# Designing a minibinder against a Providencia BIG2 domain-containing protein

Target, a BIG2 domain-containing protein from Providencia (possibly a single domain of it): MPVSELTIDKPIATGVVGEVILLNLTLTPANASNQNATWKSSDTAKATVNTAGKVTLKAAGKVTITATVDDVTVNSVITINEKANNG

Starting design, a 91-residue helical minibinder: SLKEKEKKNRKEILALLDSLVEAPDRQYKSAIDSLKRELRRLRARPEVSPKIRRIISFIITNLAIIRKKKDPRKSFEKFLKKIEKKFEKNQ

This is the structural model for those sequences.
Amino acid sequence: MPVSELTIDKPIATGVVGEVILLNLTLTPANASNQNATWKSSDTAKATVNTAGKVTLKAAGKVTITATVDDVTVNSVITINEKANNG
Amino acid sequence: SLKEKEKKNRKEILALLDSLVEAPDRQYKSAIDSLKRELRRLRARPEVSPKIRRIISFIITNLAIIRKKKDPRKSFEKFLKKIEKKFEKNQ
């Protein structure tokens, strides 16, 4: 059965350079034949994402992470802040 | 100074609100929920002043109202413009 609905747990997120954010998907139906997501980052210099939805934050700015299953897409807009120096 | 910290907090609030502008329509209500969670995290920071906490609480209340409207995106965009004007007057 193809995926009919796709949701993401963090459509909006924030983090700090060096942090990792895990983006979790929920598929409908839960027993859909294709459980594999294709992930994209709008700016890989700011953030990269692996096949499991693990986002690594690399530079300050705003980045959109897109997940696609069976032509259904969802996004997460992530705001990335610089690390604070402890003085 | 307190004024510099509050100015930074207002910029952080606007950056969060702006993230909702880019949300796709089918994700819009869940993006509102996510935005409310991020605003609660900001409000909980120990150094955030009572003034900033009240502003954040006001925004969260209005987001809950906006979420229930027939056209939440249009309602949010009007609300965002009001917030932007309010923050500009405090500069």
């Amino acid at each position: 059965m193809p995926v009919s609905e796709l949701t993401i747990d963090k459509p909006i997120a924030t983090g700090v350079v060096g942090e990792v954010i895990l983006l979790n998907l929920t598929l409908t139906p839960a027993n859909a034949s294709n459980q594999n997501a294709t992930w994209k980052s709008s700016d890989t210099a700011k953030a990269t994402v692996n096949t499991a939805g693990k986002v690594t934050l690399k530079a300050a700015g705003k980045v959109t992470i897109t997940a696609t299953v069976d032509d259904v897409t969802v996004n997460s807009v992530i705001t990335i802040n610089e690390k604070a120096n402890n003085g | 100074s307190l004024k510099e910290k509050e100015k930074k907090n207002r910029k952080e609030i606007l950056a969060l609100l702006d993230s909702l502008v880019e949300a796709p329509d089918r994700q819009y209500k869940s993006a509102i929920d996510s935005l409310k969670r991020e605003l609660r995290r900001l409000r909980a920071r120990p150094e955030v002043s009572p003034k900033i906490r009240r502003i954040i609480s006001f925004i969260i209340t209005n987001l809950a109202i906006i979420r229930k409207k027939k056209d939440p995106r249009k309602s949010f965009e009007k609300f965002l413009k009001k917030i932007e004007k309010k923050f500009e007057k405090n500069q």

The site comprised two stretches of the target, I8 to T14 and T73 to T79, together with K62. From helix 1 of the starting binder, D18 formed a salt bridge with target K62, S19 rested against I12 and V77, and L20 against I12. From helix 2, R26 and Q27 engaged target T73 to N75, while S34, E38 and R41 ran along target P11 to T14.

All structures were modeled, and every binding effect is a prediction drawn from them, not a measurement.

## The face formed by helices 1 and 2

A31G removed a binder methyl group that grazed target P11 and I12. The mutant was expected to bind less avidly than the starting design, which remained the current lead. It could not be placed reliably on the target. Glycine may have loosened helix 2 as well as giving up a small nonpolar contact.

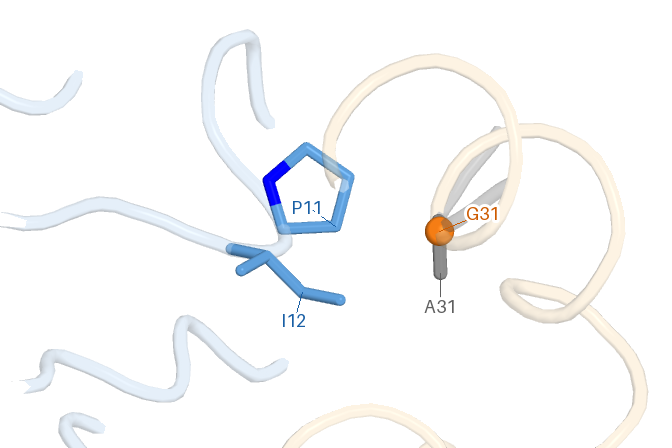
A31G beside target P11 and I12, with the old side chain in gray, the new one in orange and target residues in blue. The close-ups each come from a single predicted structure, whose polar contacts are dashed; the discussion ignores those that don't recur across predictions.

S19G+E22F+R26K changed a serine lying on target I12 and V77, a glutamate at the fringe of target T64 and V77, and an arginine hydrogen-bonded to the backbone of target T73. Predicted binding was diminished. No dependable complex emerged, so the effect of the glycine could not be separated from that of the aromatic ring or the lysine.

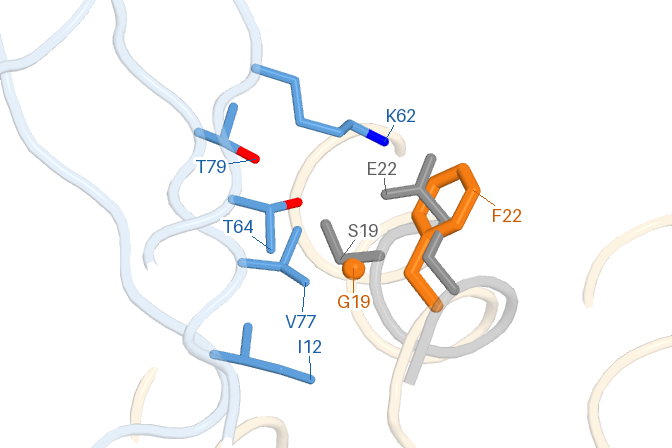
S19G and E22F with target I12, K62, T64, V77 and T79.

In L16I+A23F+R26K+F58A, the original L16 had brushed target T14 and R26 had bonded to the T73 backbone, while A23 and F58 had no lasting target contact. Following these substitutions, the target was predicted to be bound less well than by the current lead. The binding geometry was uncertain and singled out none of the four.

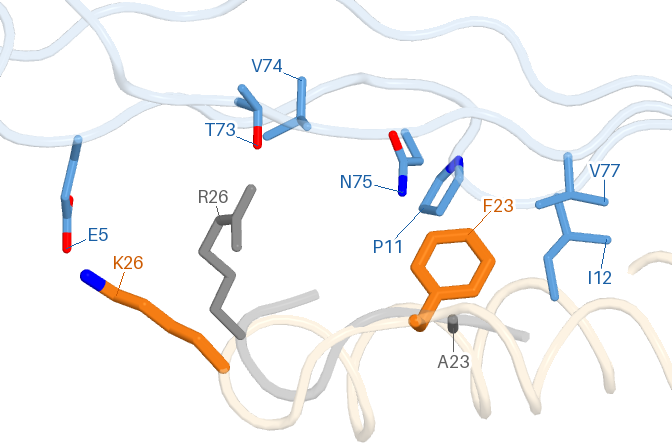
A23F and R26K near target P11, I12, T73, N75 and V77.

L16K+E22K+A31T altered three light contacts, those of L16 with target T14, E22 with T64 and V77, and A31 with P11 and I12. Modeled binding was diminished, and the variant had no well-defined placement. Added positive charge near target K62 was one possible cause, and a β-branched threonine within helix 2 was another.

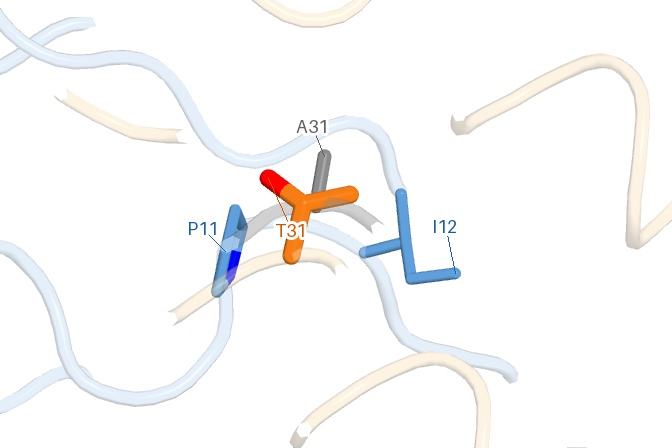
A31T next to target P11 and I12.

R26M+S30D+E38D replaced the arginine bonded to target T73, a serine skimming P11, and a glutamate that lay along I12, A13 and T14 and hydrogen-bonded to T14. The prediction read as a loss for binding, again without a trustworthy complex. Methionine cannot reproduce arginine's side-chain hydrogen bonds and aspartate has less reach than glutamate, so either might have contributed.

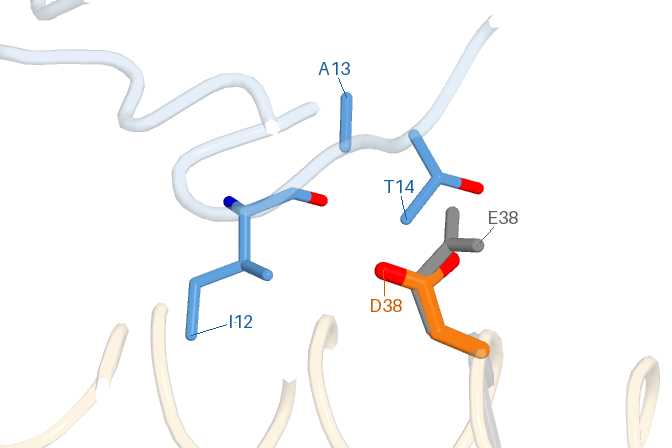
E38D with target I12, A13 and T14, the variant superimposed on the earlier design's pose.

## The connecting loop and the ends of the interface

A23L enlarged an alanine in the loop between binder helices 1 and 2 that had made no persistent contact with the target. Here the substitution raised predicted binding greatly, and the variant became the current lead.

L23 nestled against target P11, I12, N75 and V77, bridging the two stretches of the site. Helix 1 also gained contacts, with L16 meeting target T14, and S19 and E22 forming a hydrogen bond and a salt bridge, respectively, to target K62. Leucine probably filled a largely nonpolar space beyond alanine's reach and helped seat the neighboring helix. The earlier phenylalanine may have fitted poorly, although it was tested only alongside other changes.

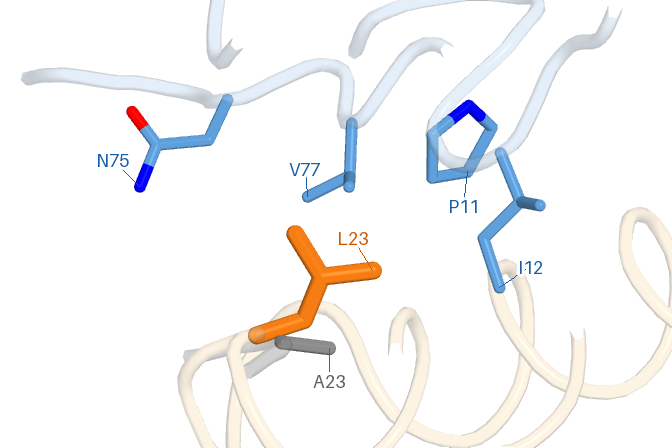
A23L among target P11, I12, N75 and V77.

A15D+Y28F+R41K involved an alanine whose backbone bonded to target K62, a tyrosine with no regular target partner, and an arginine hydrogen-bonded to target T14. This mutant was expected to bind more avidly than the current lead, and all three substitutions were carried forward. D15 kept the backbone bond, F28 stayed off the target, and K41 only grazed T14. These contacts did not explain the gain, though attraction between the new carboxylate and target K62 was plausible.

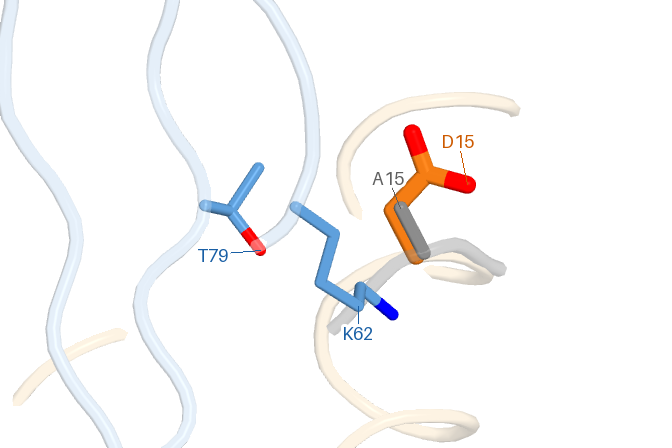
A15D with target K62 and T79.

## Side chains along the target's strands

The next variant was E22H+R26L+S30V+E38L. Binder E22 had paired with target K62 and leaned on V77, R26 had bonded to T73, S30 had skimmed P11, and E38 had covered I12 to T14. Computed binding was sharply diminished.

H22 still met target K62 and V77 but made no salt bridge, L26 lost hold of T73, and V30 remained marginal. L38 retained only I12, without the hydrogen bond to T14. Binder L16 and S34 also lost their packing against T14 and I12, respectively. Removing several polar links at once probably loosened both helices on the site.

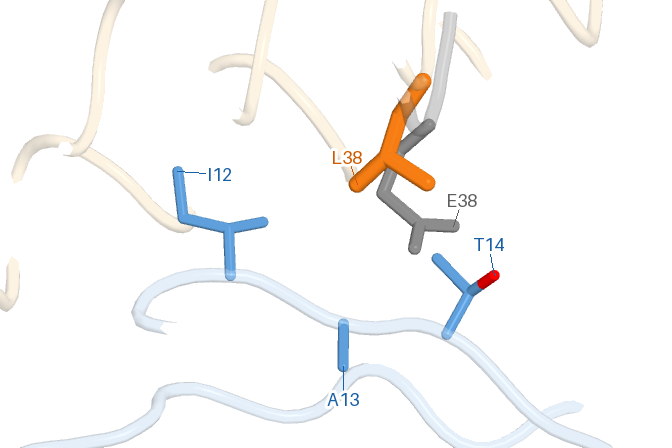
E38L beside target I12, A13 and T14.

L20S+A31Y+K41E changed a leucine seated on target I12, an alanine now seated on P11 and I12, and a lysine at the edge of T14. Following these substitutions, the target was predicted to be bound far more weakly, and no reliable arrangement was found. Serine may have given up hydrophobic cover of I12, and tyrosine may have crowded a close approach between the chains. The charge reversal could not be assessed separately.

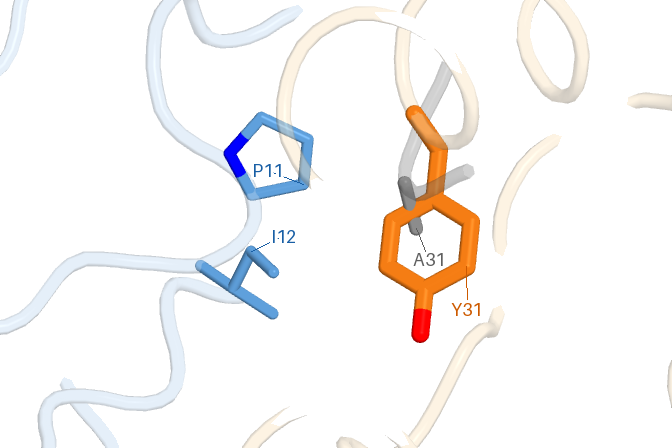
A31Y next to target P11 and I12.

R26K, now on its own, replaced the arginine that hydrogen-bonded to both the backbone and the side chain of target T73. Modeled binding was preserved, and the current lead stayed as it was. K26 kept only the backbone bond, which suggested that the bond to the threonine side chain added little.

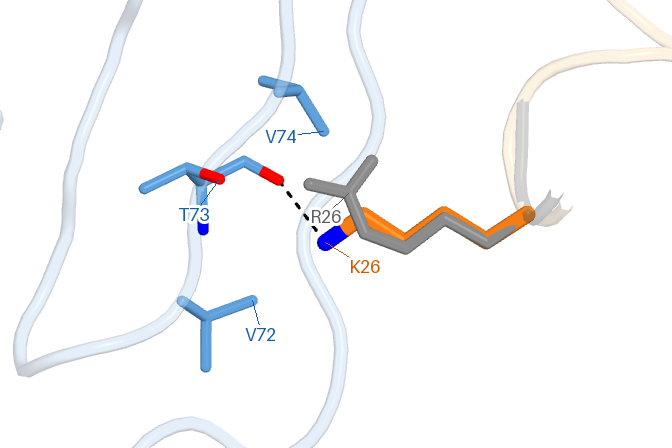
R26K with target V72, T73 and V74.

## The flanks of the loop

E22D+P24I+Q27W altered the glutamate engaging target K62 and V77, a loop proline just reaching N75, and a glutamine that lay against V74 and N75 and bonded to the N75 backbone. On the computed evidence, this was a large loss for binding. The complex was too uncertain to interpret in detail. Exchanging the glutamine amide for a bulky indole was a plausible cause, but so were the shorter acid and the loss of proline's restraint on the loop.

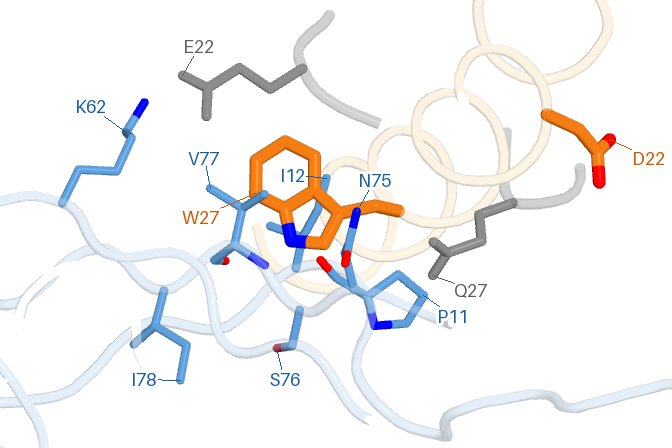
Q27W and E22D near target P11, I12, K62, N75 and V77, the variant superimposed on the earlier design's pose.

Of the residues replaced in V21P+E22L+F58A+E77K, only E22 had held steady contacts, with target K62 and V77. Binder V21, F58 and E77 sat in helices 1, 3 and 4. Here the substitutions raised predicted binding, and all four passed into the current lead.

L22 gave up the salt bridge but stayed against target V77, and the other three positions remained out of contact. Binder S19 gained a hydrogen bond to target T79, while L23 and A31 eased away from P11. Leucine may suit the nonpolar valine, and proline may have reshaped the end of helix 1, but neither effect was isolated. The salt bridge appeared dispensable in this setting.

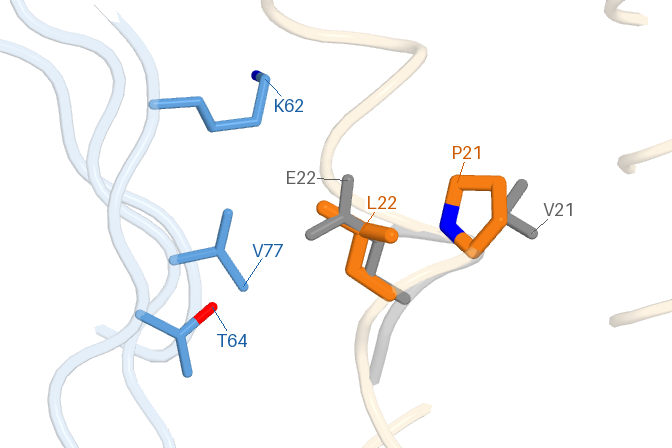
E22L and V21P with target K62, T64 and V77.

## The outer contacts of helix 2

K41N shortened and neutralized a binder lysine that only brushed target T14. The mutant was expected to bind much as the current lead did, and it was not adopted. N41 made no sustained target contact, so the lysine's light touch had probably contributed little.

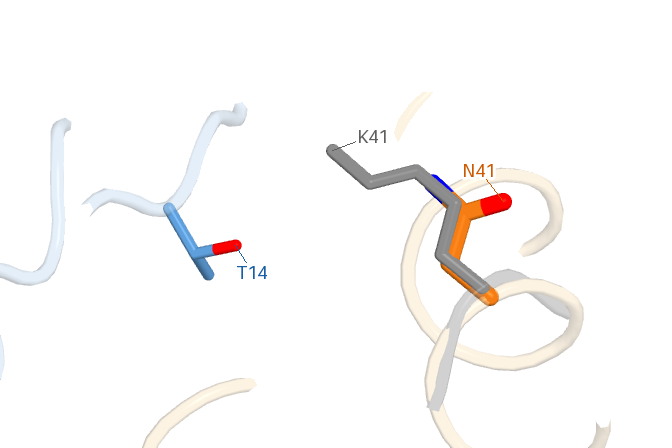
K41N beside target T14.

R26H put an imidazole in place of the arginine bonded to the backbone and side chain of target T73. Predicted binding was essentially unaffected, and arginine was retained. Like lysine, histidine kept the backbone bond alone. A hydrogen-bond donor therefore seemed sufficient here, with some latitude in its shape.

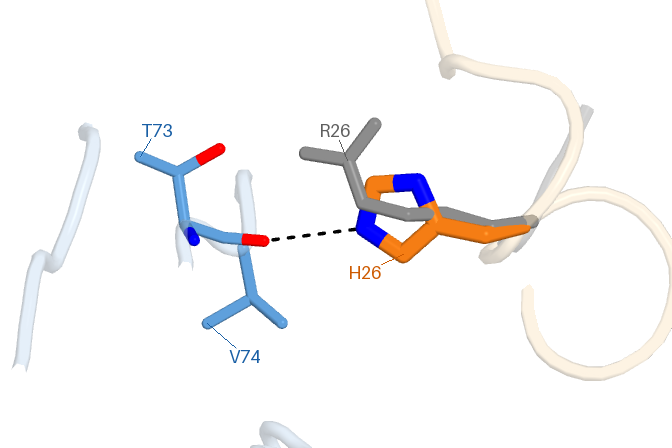
R26H with target T73 and V74.

## The surface around target I12

S19A+R26K+A31L+R37K changed the serine that touched target I12 and V77 and bonded to K62 and T79, the arginine at target T73, the alanine on I12, and an arginine bonded to the backbone of target D9. Following these substitutions, the target was predicted to be bound far less well than by the current lead.

A19 kept its packing but had no hydroxyl to form hydrogen bonds. Neither lysine held the target, and L31 lay on P11 instead of I12. Binder Q27 left target V74 and N75 for a bond to E5, and new packing by D15 on T79 and L23 on P11 did not compensate. Since R26K alone had been tolerated, the cause probably involved the other changes, perhaps the larger L31 displacing helix 2.

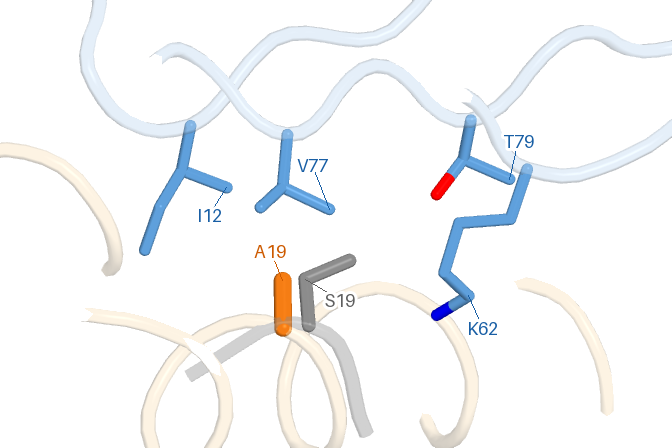
S19A among target I12, K62, V77 and T79.

D18I+S19I+P24S+S30M replaced the same hydrogen-bonding S19, along with D18, P24 and S30, which lightly touched target K62, N75 and P11, respectively. Modeled binding was greatly diminished.

I19 pressed on target I12, K62 and V77 without the serine's hydrogen bonds, I18 and S24 were disengaged, and M30 reached target T7. Binder L23 and A31 regained P11, but L16, L20 and L22 all lost their packing. A branched side chain at position 19 may have propped helix 1 away from the surface.

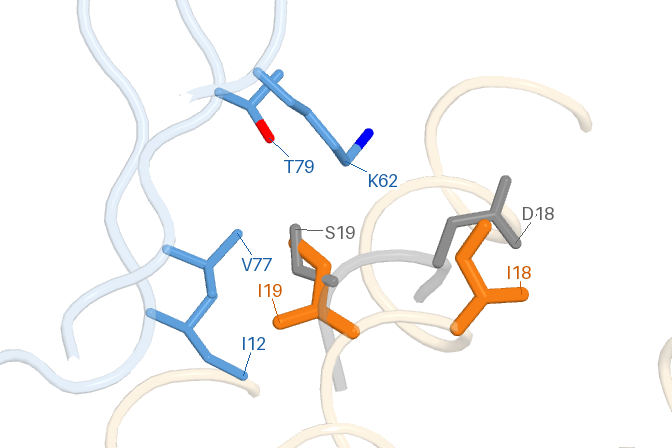
S19I and D18I with target I12, K62, V77 and T79.

E38D, this time alone, took one methylene from the glutamate that stretched along target I12, A13 and T14 and hydrogen-bonded to T14. The prediction amounted to a loss for binding, and glutamate was kept. D38 only skimmed those residues and lost the hydrogen bond, although binder L23 and A31 picked up target P11. With the charge unchanged, shorter reach was the likely explanation.

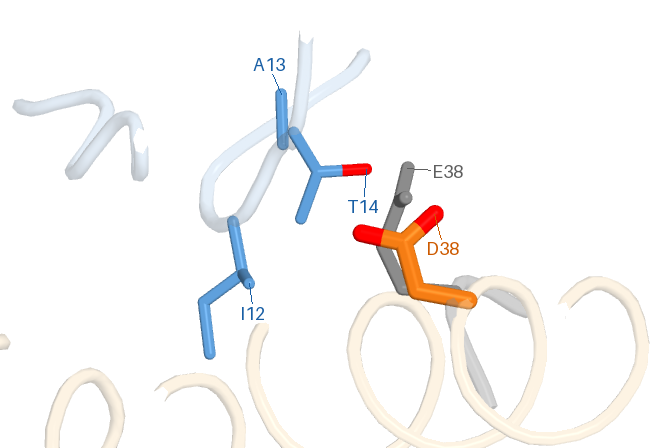
E38D beside target I12, A13 and T14.

## The interface as a whole

The best design carried A15D+V21P+E22L+A23L+Y28F+R41K+F58A+E77K. It was predicted to bind far better than the starting design, through a confidently modeled interface.

Final design: SLKEKEKKNRKEILDLLDSLPLLPDRQFKSAIDSLKRELRKLRARPEVSPKIRRIISAIITNLAIIRKKKDPRKSFKKFLKKIEKKFEKNQ

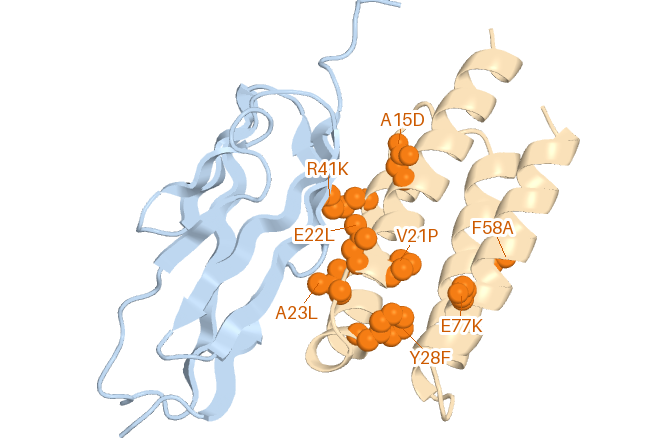
The whole final complex, with the target in pale blue, the binder in pale orange and side chains that differ from the start as orange spheres.

The predictions favored a binder that covered target I12 and V77 with aliphatic side chains. Leucine at binder position 23 was the clearest case, as the only gain traced to a single substitution. Around it, binder L20 and A31 covered target I12, L22 covered V77, and L16 lay on T14.

They also favored keeping the polar contacts around that patch. Binder position 38 did best with glutamate, long enough to lie along the strand and bond to target T14. Position 26 accepted arginine, lysine or histidine as a donor to the T73 backbone. Binder Q27, S34 and R37 bonded to the target backbone at N75, I12 and D9, and the small hydroxyl-bearing S19 reached K62 and T79, although none of these four was tested alone. Position 41 seemed to matter little.

The predictions argued against shortening binder E38. Every replacement of A31 also fared worse, glycine by itself and the larger residues in combinations. With less certainty, since the changes came in groups, they discouraged replacing S19, L20 or Q27, or trading several polar contacts for hydrophobic ones at once. Added bulk was best rewarded where it reached unoccupied nonpolar surface and left the surrounding hydrogen bonds in place.